A binder at this site on an SRPBCC family protein has to grip a surface that offers much backbone and little side chain. At its centre is a threonine-proline-glycine-glycine loop, whose main handles are peptide groups and a small nonpolar ring. Beside it lie a mostly polar stretch and a second loop bearing histidine and phenylalanine.

The target sequence is: MKIEVSVVIDRPPAVVFEFYVVNHVRNHPRWDPSIQLTQLTEGPVGVGTRIKRRHTRVGTPIEGIMEVVELDPGKSMKAVIVDQTPGGPLEVHGRVTFEAVDGDRTKLTIELDMPHFHSSMEPGLIEGGYRRIKELVETET

The starting binder is an antibody Fv: VH: QVQLQESGPGLVKPSETLSLTCTVSGFSISKSWWHWVRQAPGKGLEWLGVINDKGTTQYNTPFTSRLTISVDTSKNQFSLKLSSVTAADTAVYYCARPEEGLLLHWGQGTLVTVSS VL: EIVLTQSPDFQSVTPKEKVTITCRASQSLGLPLHWYQQKPDQSPKLLIKHVSKLQSGIPSRFSGSGSGTDFTLTINSLEAEDAATYYCQQFGDDAFTFGQGTKLEIK

Folding the sequences together gives this model.
């Protein structure tokens, strides 16, 4: 299943990229409180960065690894996530892009490729999370 | 490739604890979650629960008070204990490994009979 | 809690016939449904994954279809070795659920 969602953020691409990519470990839990992240690799986020993921469900924490596989500074990132679940490994391929628009604004686009999901993931559920990103970025910058 | 083998006593008295071990070979126990499923004679498949290498478990709701699944990573094994058994717990017990939301690899199964 | 109800529970069949087995979920499934074949005194064997994808080594006379709450397994030209019990299965909320099974016997 492939999903694409976009949101316009009233800040320049460099600002949104810094929030979402550079500070991903600090900021992701702020728009999704169910997740805990730990960077396993040393140094700034770049290709080959590996981030341990732990998201807690009722009585059943799920752990996984996110690996950055492509990075175009200020413009895009691609990552592969593998979560180890009771149903087996689940693999997600994500791409995020930061496009400049008029008025020093950014179109943030998220593309997810989730081959194990059928029709249960509605774009509106993902948009809710990324609307919180918009609120956070616009409030603190 | 991955092989799973159940072992343990085939006869258990009522009110006692049923105890089984699954030995995993050809695959590291740390690389998966591991399931127990049972099948009463002439009946369907019943999922019991699952464990990972860190000891995190999820049990099927009817069994939460009686079922304990454990793991021994040094022996590449995981185990089942079912307490306070009755004749209704007589079944073939299988261990299994999941993939893509399904159980791909199964053990051969072992019959456990609960009888006086 | 999701319940999978198979139909029929049992069917006596003749070789070469087309056989259809149904699986109905108590609510729409978020993840794909799977089918297993179990022959007497054997472990279950994966037959069809993700509704319609045949597992490697499974003959093309088997096919699966469906969506939402209604799923089918079809055997287009039954063979004697297809005498077995068939189970549907789903995974959701970190739990596995099986249908009650459909037993096929040769007349």
């Amino acid at each position: 299943m492939k999903i694409e969602v976009s949101v316009v953020i009233d800040r320049p691409p460099a600002v949104v990229f810094e929030f979402y990519v550079v500070n991903h470990v600090r900021n992701h839990p702020r728009w999704d409180p169910s997740i805990q992240l730990t960077q396993l690799t040393e140094g700034p986020v770049g290709v080959g960065t590996r981030i341990k993921r732990r998201h807690t469900r009722v009585g059943t924490p799920i752990e996984g690894i996110m690996e950055v596989v492509e990075l175009d500074p200020g413009k895009s990132m691609k990552a592969v996530i593998v979560d180890q679940t009771p149903g087996g490994p689940l693999e997600v391929h994500g791409r995020v892009t930061f496009e400049a628009v008029d008025g020093d604004r950014t179109k943030l686009t998220i593309e997810l490729d989730m081959p194990h999901f059928h029709s249960s993931m509605e774009p509106g559920l993902i948009e809710g999370g990324y609307r919180r990103i918009k609120e956070l970025v616009e409030t603190e910058t | 490739q991955v092989q799973l083998q159940e072992s343990g006593p085939g006869l258990v008295k009522p009110s006692e604890t049923l105890s089984l071990t699954c030995t995993v070979s050809g695959f590291s126990i740390s690389k998966s979650w591991w399931h127990w499923v049972r099948q009463a004679p002439g009946k369907g498949l019943e999922w019991l629960g699952v464990i990972n290498d860190k000891g995190t478990t999820q049990y099927n709701t009817p069994f939460t008070s009686r079922l304990t699944i454990s793991v021994d990573t040094s022996k590449n094994q995981f185990s089942l204990k079912l307490s306070s058994v009755t004749a209704a717990d007589t079944a073939v017990y299988y261990c299994a490994r999941p993939e893509e939301g399904l159980l791909l690899h199964w053990g051969q199964g072992t019959l456990v009979t609960v009888s006086s | 809690e999701i319940v999978l109800t198979q139909s029929p529970d049992f069917q006596s069949v003749t070789p070469k016939e087309k056989v259809t087995i149904t699986c109905r979920a108590s609510q729409s499934l978020g993840l794909p449904l799977h089918w297993y074949q179990q022959k007497p005194d054997q472990s279950p064997k994966l037959l069809i994954k993700h509704v319609s994808k045949l597992q490697s080594g499974i003959p093309s006379r088997f096919s699966g279809s469906g969506s939402g709450t209604d799923f089918t397994l079809t055997i287009n030209s039954l063979e004697a070795e297809d005498a077995a019990t068939y189970y549907c299965q789903q995974f959701g909320d970190d739990a596995f659920t099986f249908g009650q099974g459909t037993k096929l016997e040769i007349k």

Binder residues carry H: for the heavy chain or L: for the light chain, and residues without a prefix belong to the target. Numbering runs sequentially along each chain and follows no antibody scheme. All structures and outcomes here come from computation, and none has been measured.

In the starting model, H:Trp33, H:His35 and both CDR3 loops surround the target's Pro86 and Gly87, while CDR-L1 meets Phe117 and His118. Each variant is made from and compared with the reference, meaning the best design so far, which is initially this one.

The variant with valine in place of H:Pro98 looks like a far worse binder than the reference in the prediction. This CDR-H3 proline lies against Pro86, Gly87 and Gly88, whereas the valine variant cannot be placed reliably on the target, so its contacts are unknown. Valine is similarly small and nonpolar, which suggests that the shape of the ring, or its restraint on the backbone, matters more than hydrophobicity.

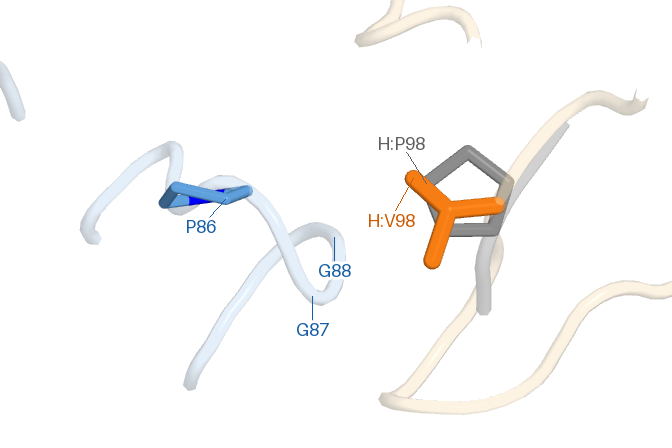
Valine in place of H:Pro98 is shown beside Pro86, Gly87 and Gly88, with the old side chain gray, the new one orange and target residues blue. The close-ups each come from a single predicted structure, whose polar contacts are dashed; the description keeps to bonds found in a majority of the models.

With histidine in place of H:Pro98 and leucine in place of H:Gly101, predicted recognition of the target is far poorer. In the reference, H:Gly101 and Gly87 share a hydrogen bond between their backbones, while the variant has no dependable bound structure. Larger side chains could obstruct so close an approach, but neither substitution can be blamed separately.

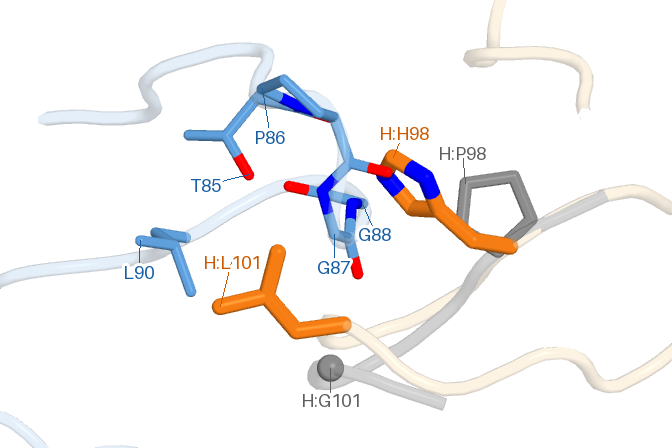
Histidine at H:98 and leucine at H:101 are overlaid on the reference pose near Thr85 through Gly88 and Leu90.

Between the reference and a variant with glutamine in place of H:Trp33, the better predicted binder is the reference. The CDR-H1 tryptophan spans Thr60, Gln84, Thr85 and Pro86 and forms a hydrogen bond to the Gln84 backbone. Glutamine can also donate a hydrogen bond but lacks the broad indole face. That may account for the decline, although the variant's position on the target is uncertain.

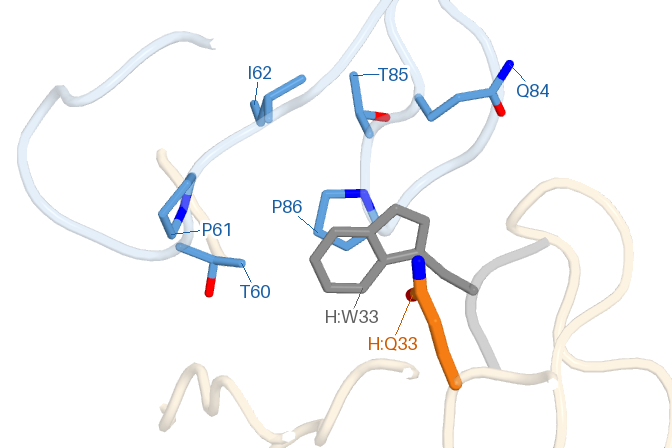
Glutamine in place of H:Trp33 appears with Thr60 through Ile62 and Gln84 through Pro86.

With serine in place of H:Trp33, the binder is expected to bind much less tightly. No trustworthy complex emerges, but serine is presumably too short to bridge Thr60 and the central loop as the indole does. Its larger penalty compared with glutamine fits a need for side-chain surface here.

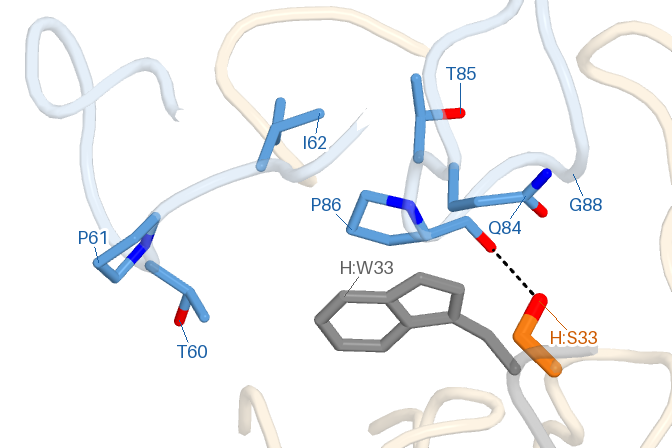
Serine in place of H:Trp33 appears with Thr60 through Ile62, Gln84 through Pro86, and Gly88.

With tryptophan in place of H:Pro98 and tyrosine in place of L:Asp94, the modelled complex is far less stable. Both original residues touch Pro86, one from each CDR3. Large aromatic rings might crowd the space that receives the target loop, though the model is too uncertain to show a clash.

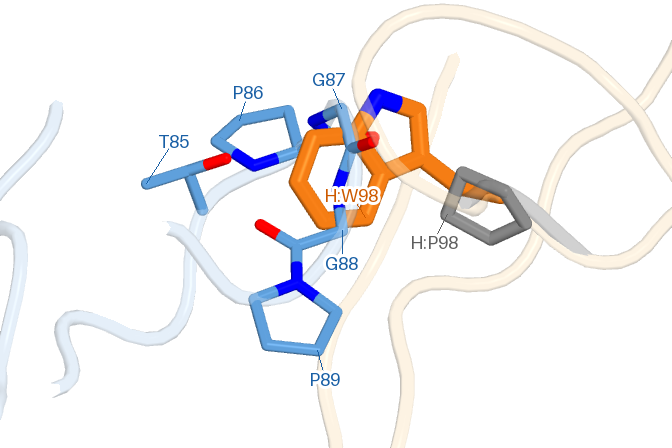
Tryptophan at H:98 is overlaid on the reference pose beside Thr85 through Pro89.

The variant with asparagine in place of H:Pro98 and threonine in place of H:Glu100 looks, by computation, like a worse binder than the reference. H:Glu100 rests against His116 and makes a main-chain hydrogen bond with Gly87. Threonine could in principle keep that bond, but its branching and the removal of proline may reshape CDR-H3. The new contacts cannot be established.

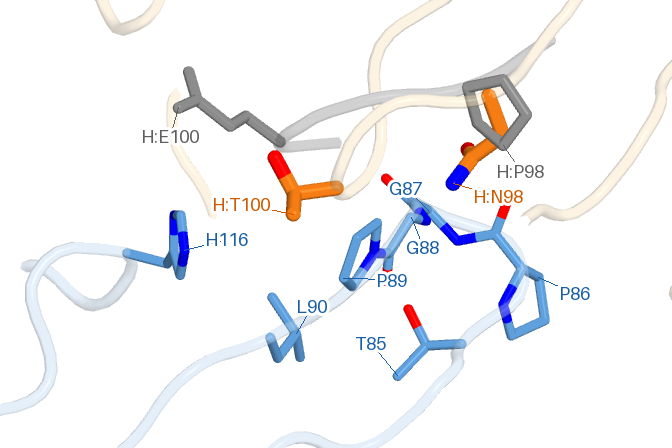
Asparagine at H:98 and threonine at H:100 are overlaid on the reference pose with Thr85 through Leu90 and His116.

In the variant with glutamine in place of H:Pro98 and serine in place of H:Gly101, recognition is predicted to be much poorer. Both positions meet Gly87 in the reference, and the variant settles into no convincing arrangement. Glycine permits backbone angles that even serine finds costly, but the loss of the proline could be explanation enough.

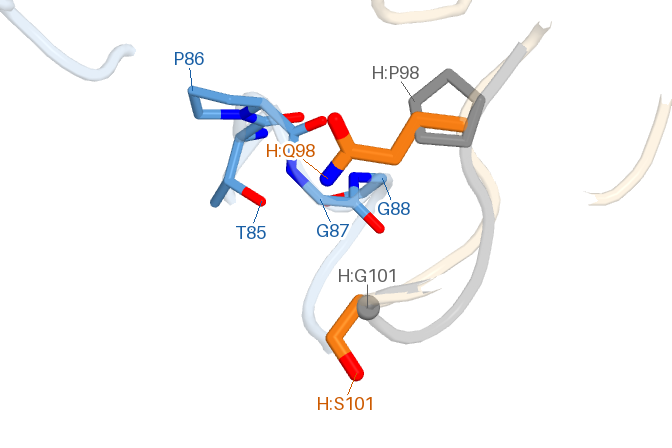
Glutamine at H:98 and serine at H:101 are overlaid on the reference pose beside Thr85 through Gly88.

Of the reference and a variant with only glutamine in place of H:Pro98, the reference is by far the better predicted binder. The proline's fit against Pro86 through Gly88 again gives way to an unresolved interface. This substitution therefore suffices for a large loss without serine at H:101, whose own effect remains unknown.

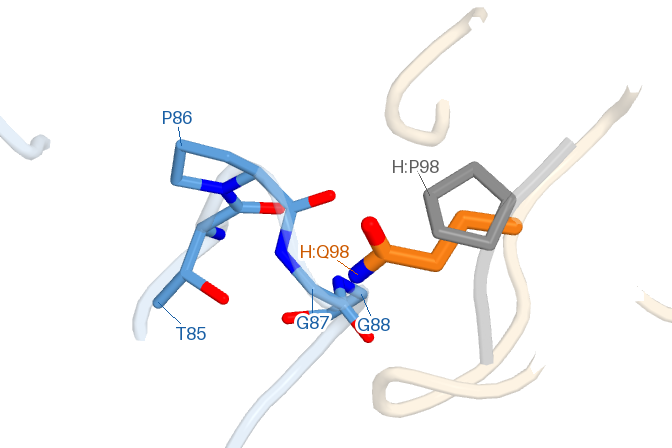
Glutamine at H:98 is overlaid on the reference pose near Thr85 through Gly88.

With asparagine in place of H:Pro98 and valine in place of L:Phe96, the binder is expected to bind less tightly. The phenylalanine covers Gly87, where the absence of a side chain lets a ring approach the backbone. Valine probably covers less, though no reliable structure confirms this. Both asparagine variants suffer less than the other H:98 variants so far, but each carries a second substitution that clouds the comparison.

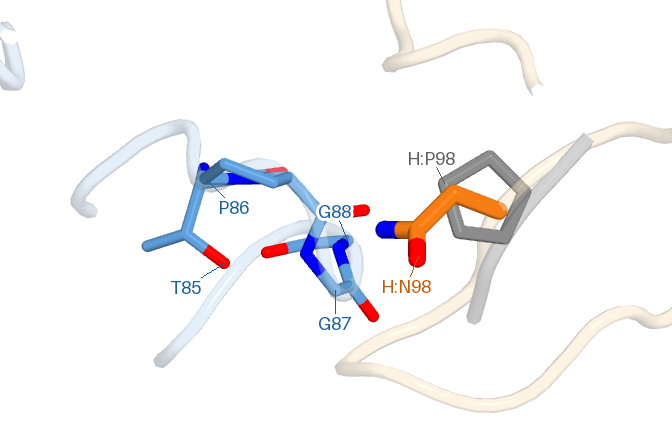
Asparagine at H:98 is overlaid on the reference pose next to Thr85 through Gly88.

With glutamine in place of L:Gly30, the complex is predicted to be more stable. The CDR-L1 glycine only grazes His118, whereas the glutamine forms backbone-to-backbone hydrogen bonds with His118 and Ser119. Since these bonds do not use the side-chain amide, the benefit may come from replacing a flexible glycine with a residue that favors a suitable loop shape. This variant becomes the reference.

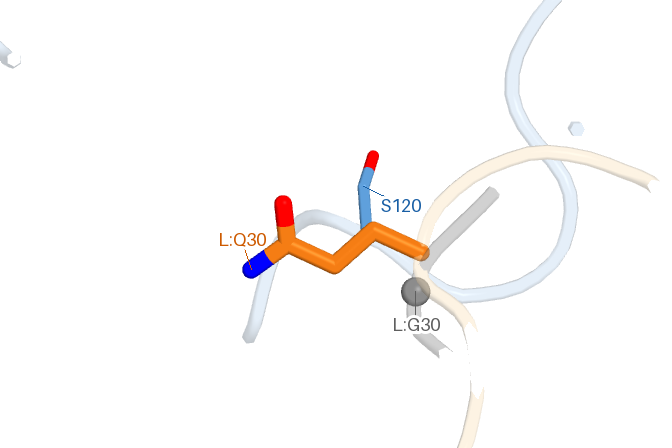
Glutamine in place of L:Gly30 is shown with the target's Ser120.

The variant with isoleucine in place of H:His35 and tyrosine in place of H:Gln58 looks like a much worse binder than the reference in the model. The histidine forms a hydrogen bond to the Pro86 backbone, and the glutamine forms one to Thr60. An isoleucine side chain cannot make such a bond, and tyrosine puts its polar group farther out. Either could contribute, and the variant's binding geometry is too doubtful to decide between them.

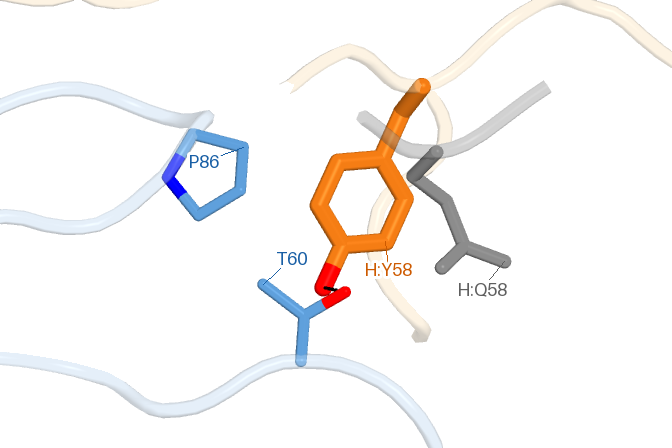
Tyrosine in place of H:Gln58 is shown with Thr60 and Pro86.

With histidine in place of H:Gln58 and arginine in place of L:Ala95, predicted recognition is better. The CDR-H2 histidine keeps the hydrogen bond to Thr60 and adds packing against it, a sensible match for a residue with both a hydroxyl and a methyl group. Neither alanine nor arginine at L:95 makes lasting contact with the target.

Elsewhere, H:Trp33 picks up packing against Gln84, as in the starting model, and L:Asp94 against Thr60. A salt bridge between H:Lys54 and Glu63 is lost, as is the backbone bond between L:Gln30 and His118. The histidine offers the more direct explanation for the gain, but an indirect effect of arginine cannot be excluded. Both substitutions pass into the new reference.

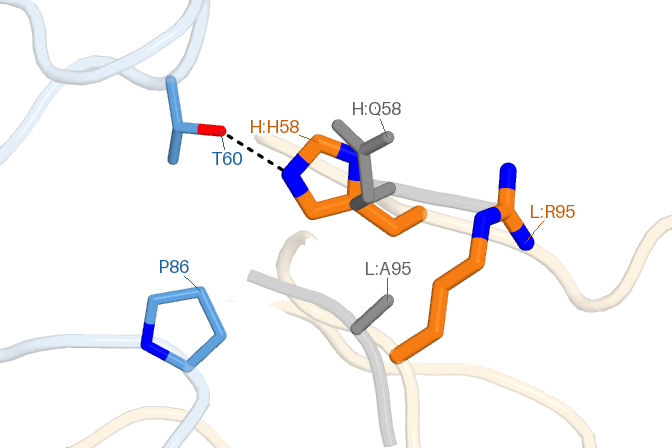
Histidine at H:58 and arginine at L:95 are shown with Thr60 and Pro86.

Between the reference and a variant with glutamine in place of H:Pro98 and phenylalanine in place of L:Asp94, the better computed binder is the reference, by a wide margin. The aspartate now touches Thr60 and Pro86 and makes a hydrogen bond to Thr60, which a phenyl ring cannot reproduce. The variant yields no credible interface, and since glutamine at H:98 is very costly alone, it says little about phenylalanine.

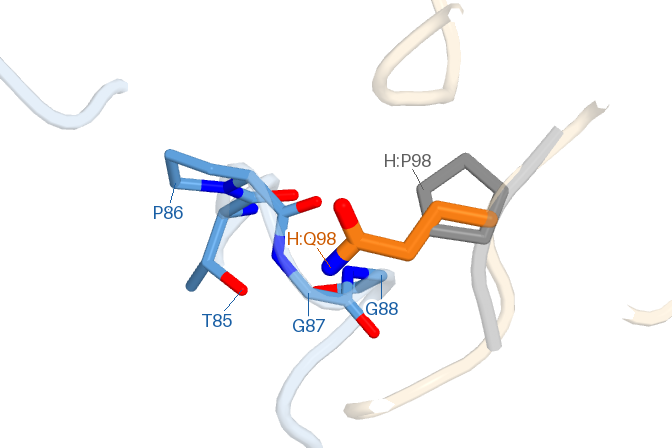
Glutamine in place of H:Pro98 is overlaid on the reference pose with Thr85 through Gly88.

With threonine in place of H:Pro98 and glutamine in place of H:Glu100, binding is expected to be far weaker. Whether the original contacts with the central loop and His116 survive cannot be determined. Glutamine keeps roughly the shape of glutamate while removing its charge, so the proline is the likelier source of the loss, although the pair does not prove it.

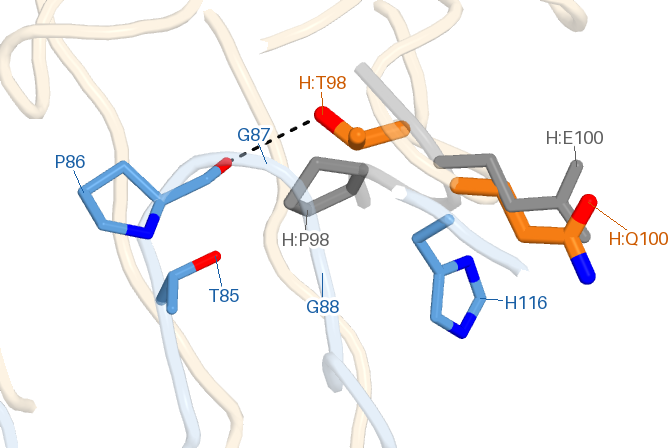
Threonine at H:98 and glutamine at H:100 appear with Thr85 through Gly88 and His116.

With threonine in place of L:His50, the modelled complex is about equally stable. The CDR-L2 histidine both touches His118 and forms a hydrogen bond with it, while threonine keeps only the packing. The packing of H:Trp33 against Gln84 also lapses. The hydrogen bond thus seems to add little, perhaps because water can replace it. The substitution is not carried forward.

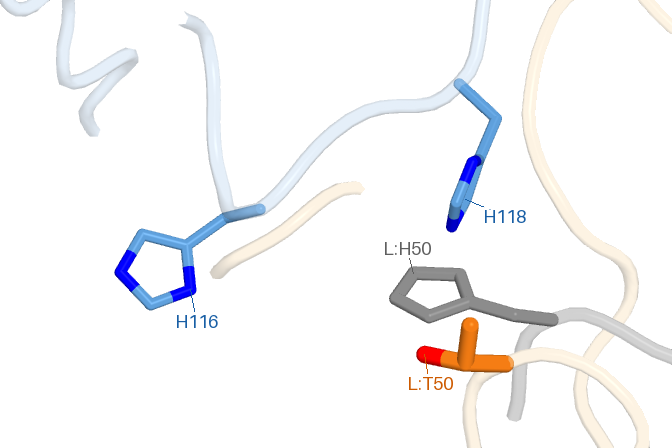
Threonine in place of L:His50 appears with His116 and His118.

The variant with phenylalanine in place of H:Leu102 and histidine in place of L:Gly92 looks like a better binder than the reference in the prediction. H:102 only brushes Gly87 before and after, and L:92 has no persistent target contact in either form.

The differences lie elsewhere: L:Leu31 gains packing against His116 and His118, and L:Phe91 against Phe117. Meanwhile packing is lost between H:Glu100 and His116, L:Pro32 and His118, and L:Asp94 and Thr60. The added bulk may reposition the binder's loops so that nonpolar light-chain residues cover the target's rings better, but neither substitution is tested alone. Both join the reference.

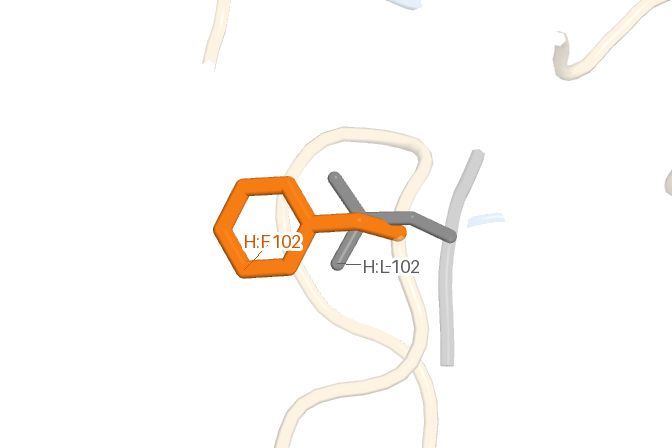
Phenylalanine in place of H:Leu102 is shown with no target residue near enough to be drawn.

With isoleucine in place of H:Ser32 and alanine in place of L:Asp94, predicted recognition is far poorer, and the reference stands. Either residue at H:32 makes only marginal contact with Gln84. Alanine at L:94 still touches Pro86 but gives up the aspartate's hydrogen bonds to Thr60 and His118. The packing just gained by L:Leu31 and L:Phe91 also disappears, while H:Glu100 returns to His116 and L:Pro32 to His118. The aspartate plausibly ties the two flanks of the site together, though the isoleucine may share responsibility.

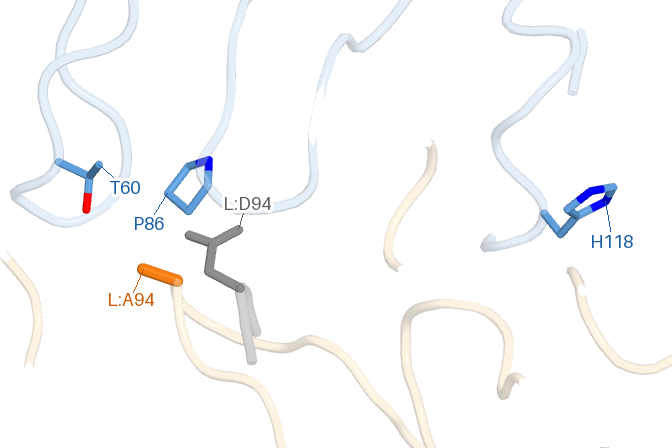
Alanine in place of L:Asp94 is shown with Thr60, Pro86 and His118.

The best design overall carries L:Gln30, L:His92, L:Arg95, H:His58 and H:Phe102. It is predicted to bind far better than the starting design, with moderate confidence in its modelled interface.

Its sequence is: VH: QVQLQESGPGLVKPSETLSLTCTVSGFSISKSWWHWVRQAPGKGLEWLGVINDKGTTHYNTPFTSRLTISVDTSKNQFSLKLSSVTAADTAVYYCARPEEGFLLHWGQGTLVTVSS VL: EIVLTQSPDFQSVTPKEKVTITCRASQSLQLPLHWYQQKPDQSPKLLIKHVSKLQSGIPSRFSGSGSGTDFTLTINSLEAEDAATYYCQQFHDDRFTFGQGTKLEIK

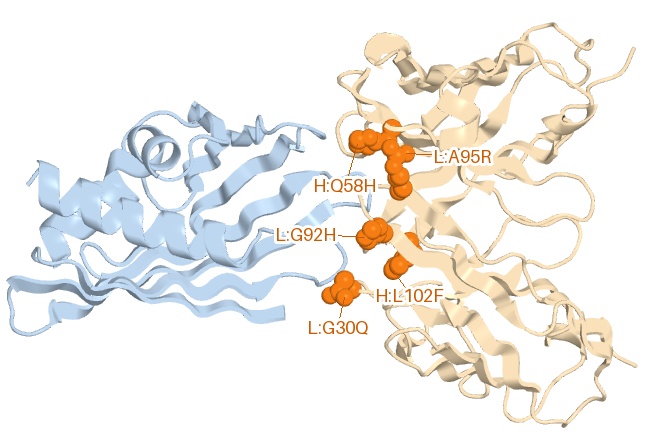
The whole final complex is shown with the target pale blue, the binder pale orange and the side chains that differ from the start as orange spheres.

The predictions favor a close fit around Pro86 and Gly87, with a compact, rigid proline at H:98 and a broad tryptophan at H:33. Single substitutions support both preferences. The fit is completed by a hydrogen-bonding histidine at H:35, aromatic rings at L:91 and L:96, and backbone bonds from H:Glu100 and H:Gly101, although the evidence for these comes only from contacts or paired substitutions.

On the flanks, the models favor glutamine over glycine at L:30, a nonpolar leucine at L:31 against His116 through His118, histidine at H:58 facing Thr60, and a short hydrogen-bond acceptor such as aspartate at L:94. L:50 accepts threonine as well as histidine. The predictions argue against replacing H:Pro98 or shrinking H:Trp33 and, less directly, against removing the polar groups at H:35 and L:94. The computed gains all come from substitutions at the edge of the interface or outside it, with the residues that hold the central loop left in place.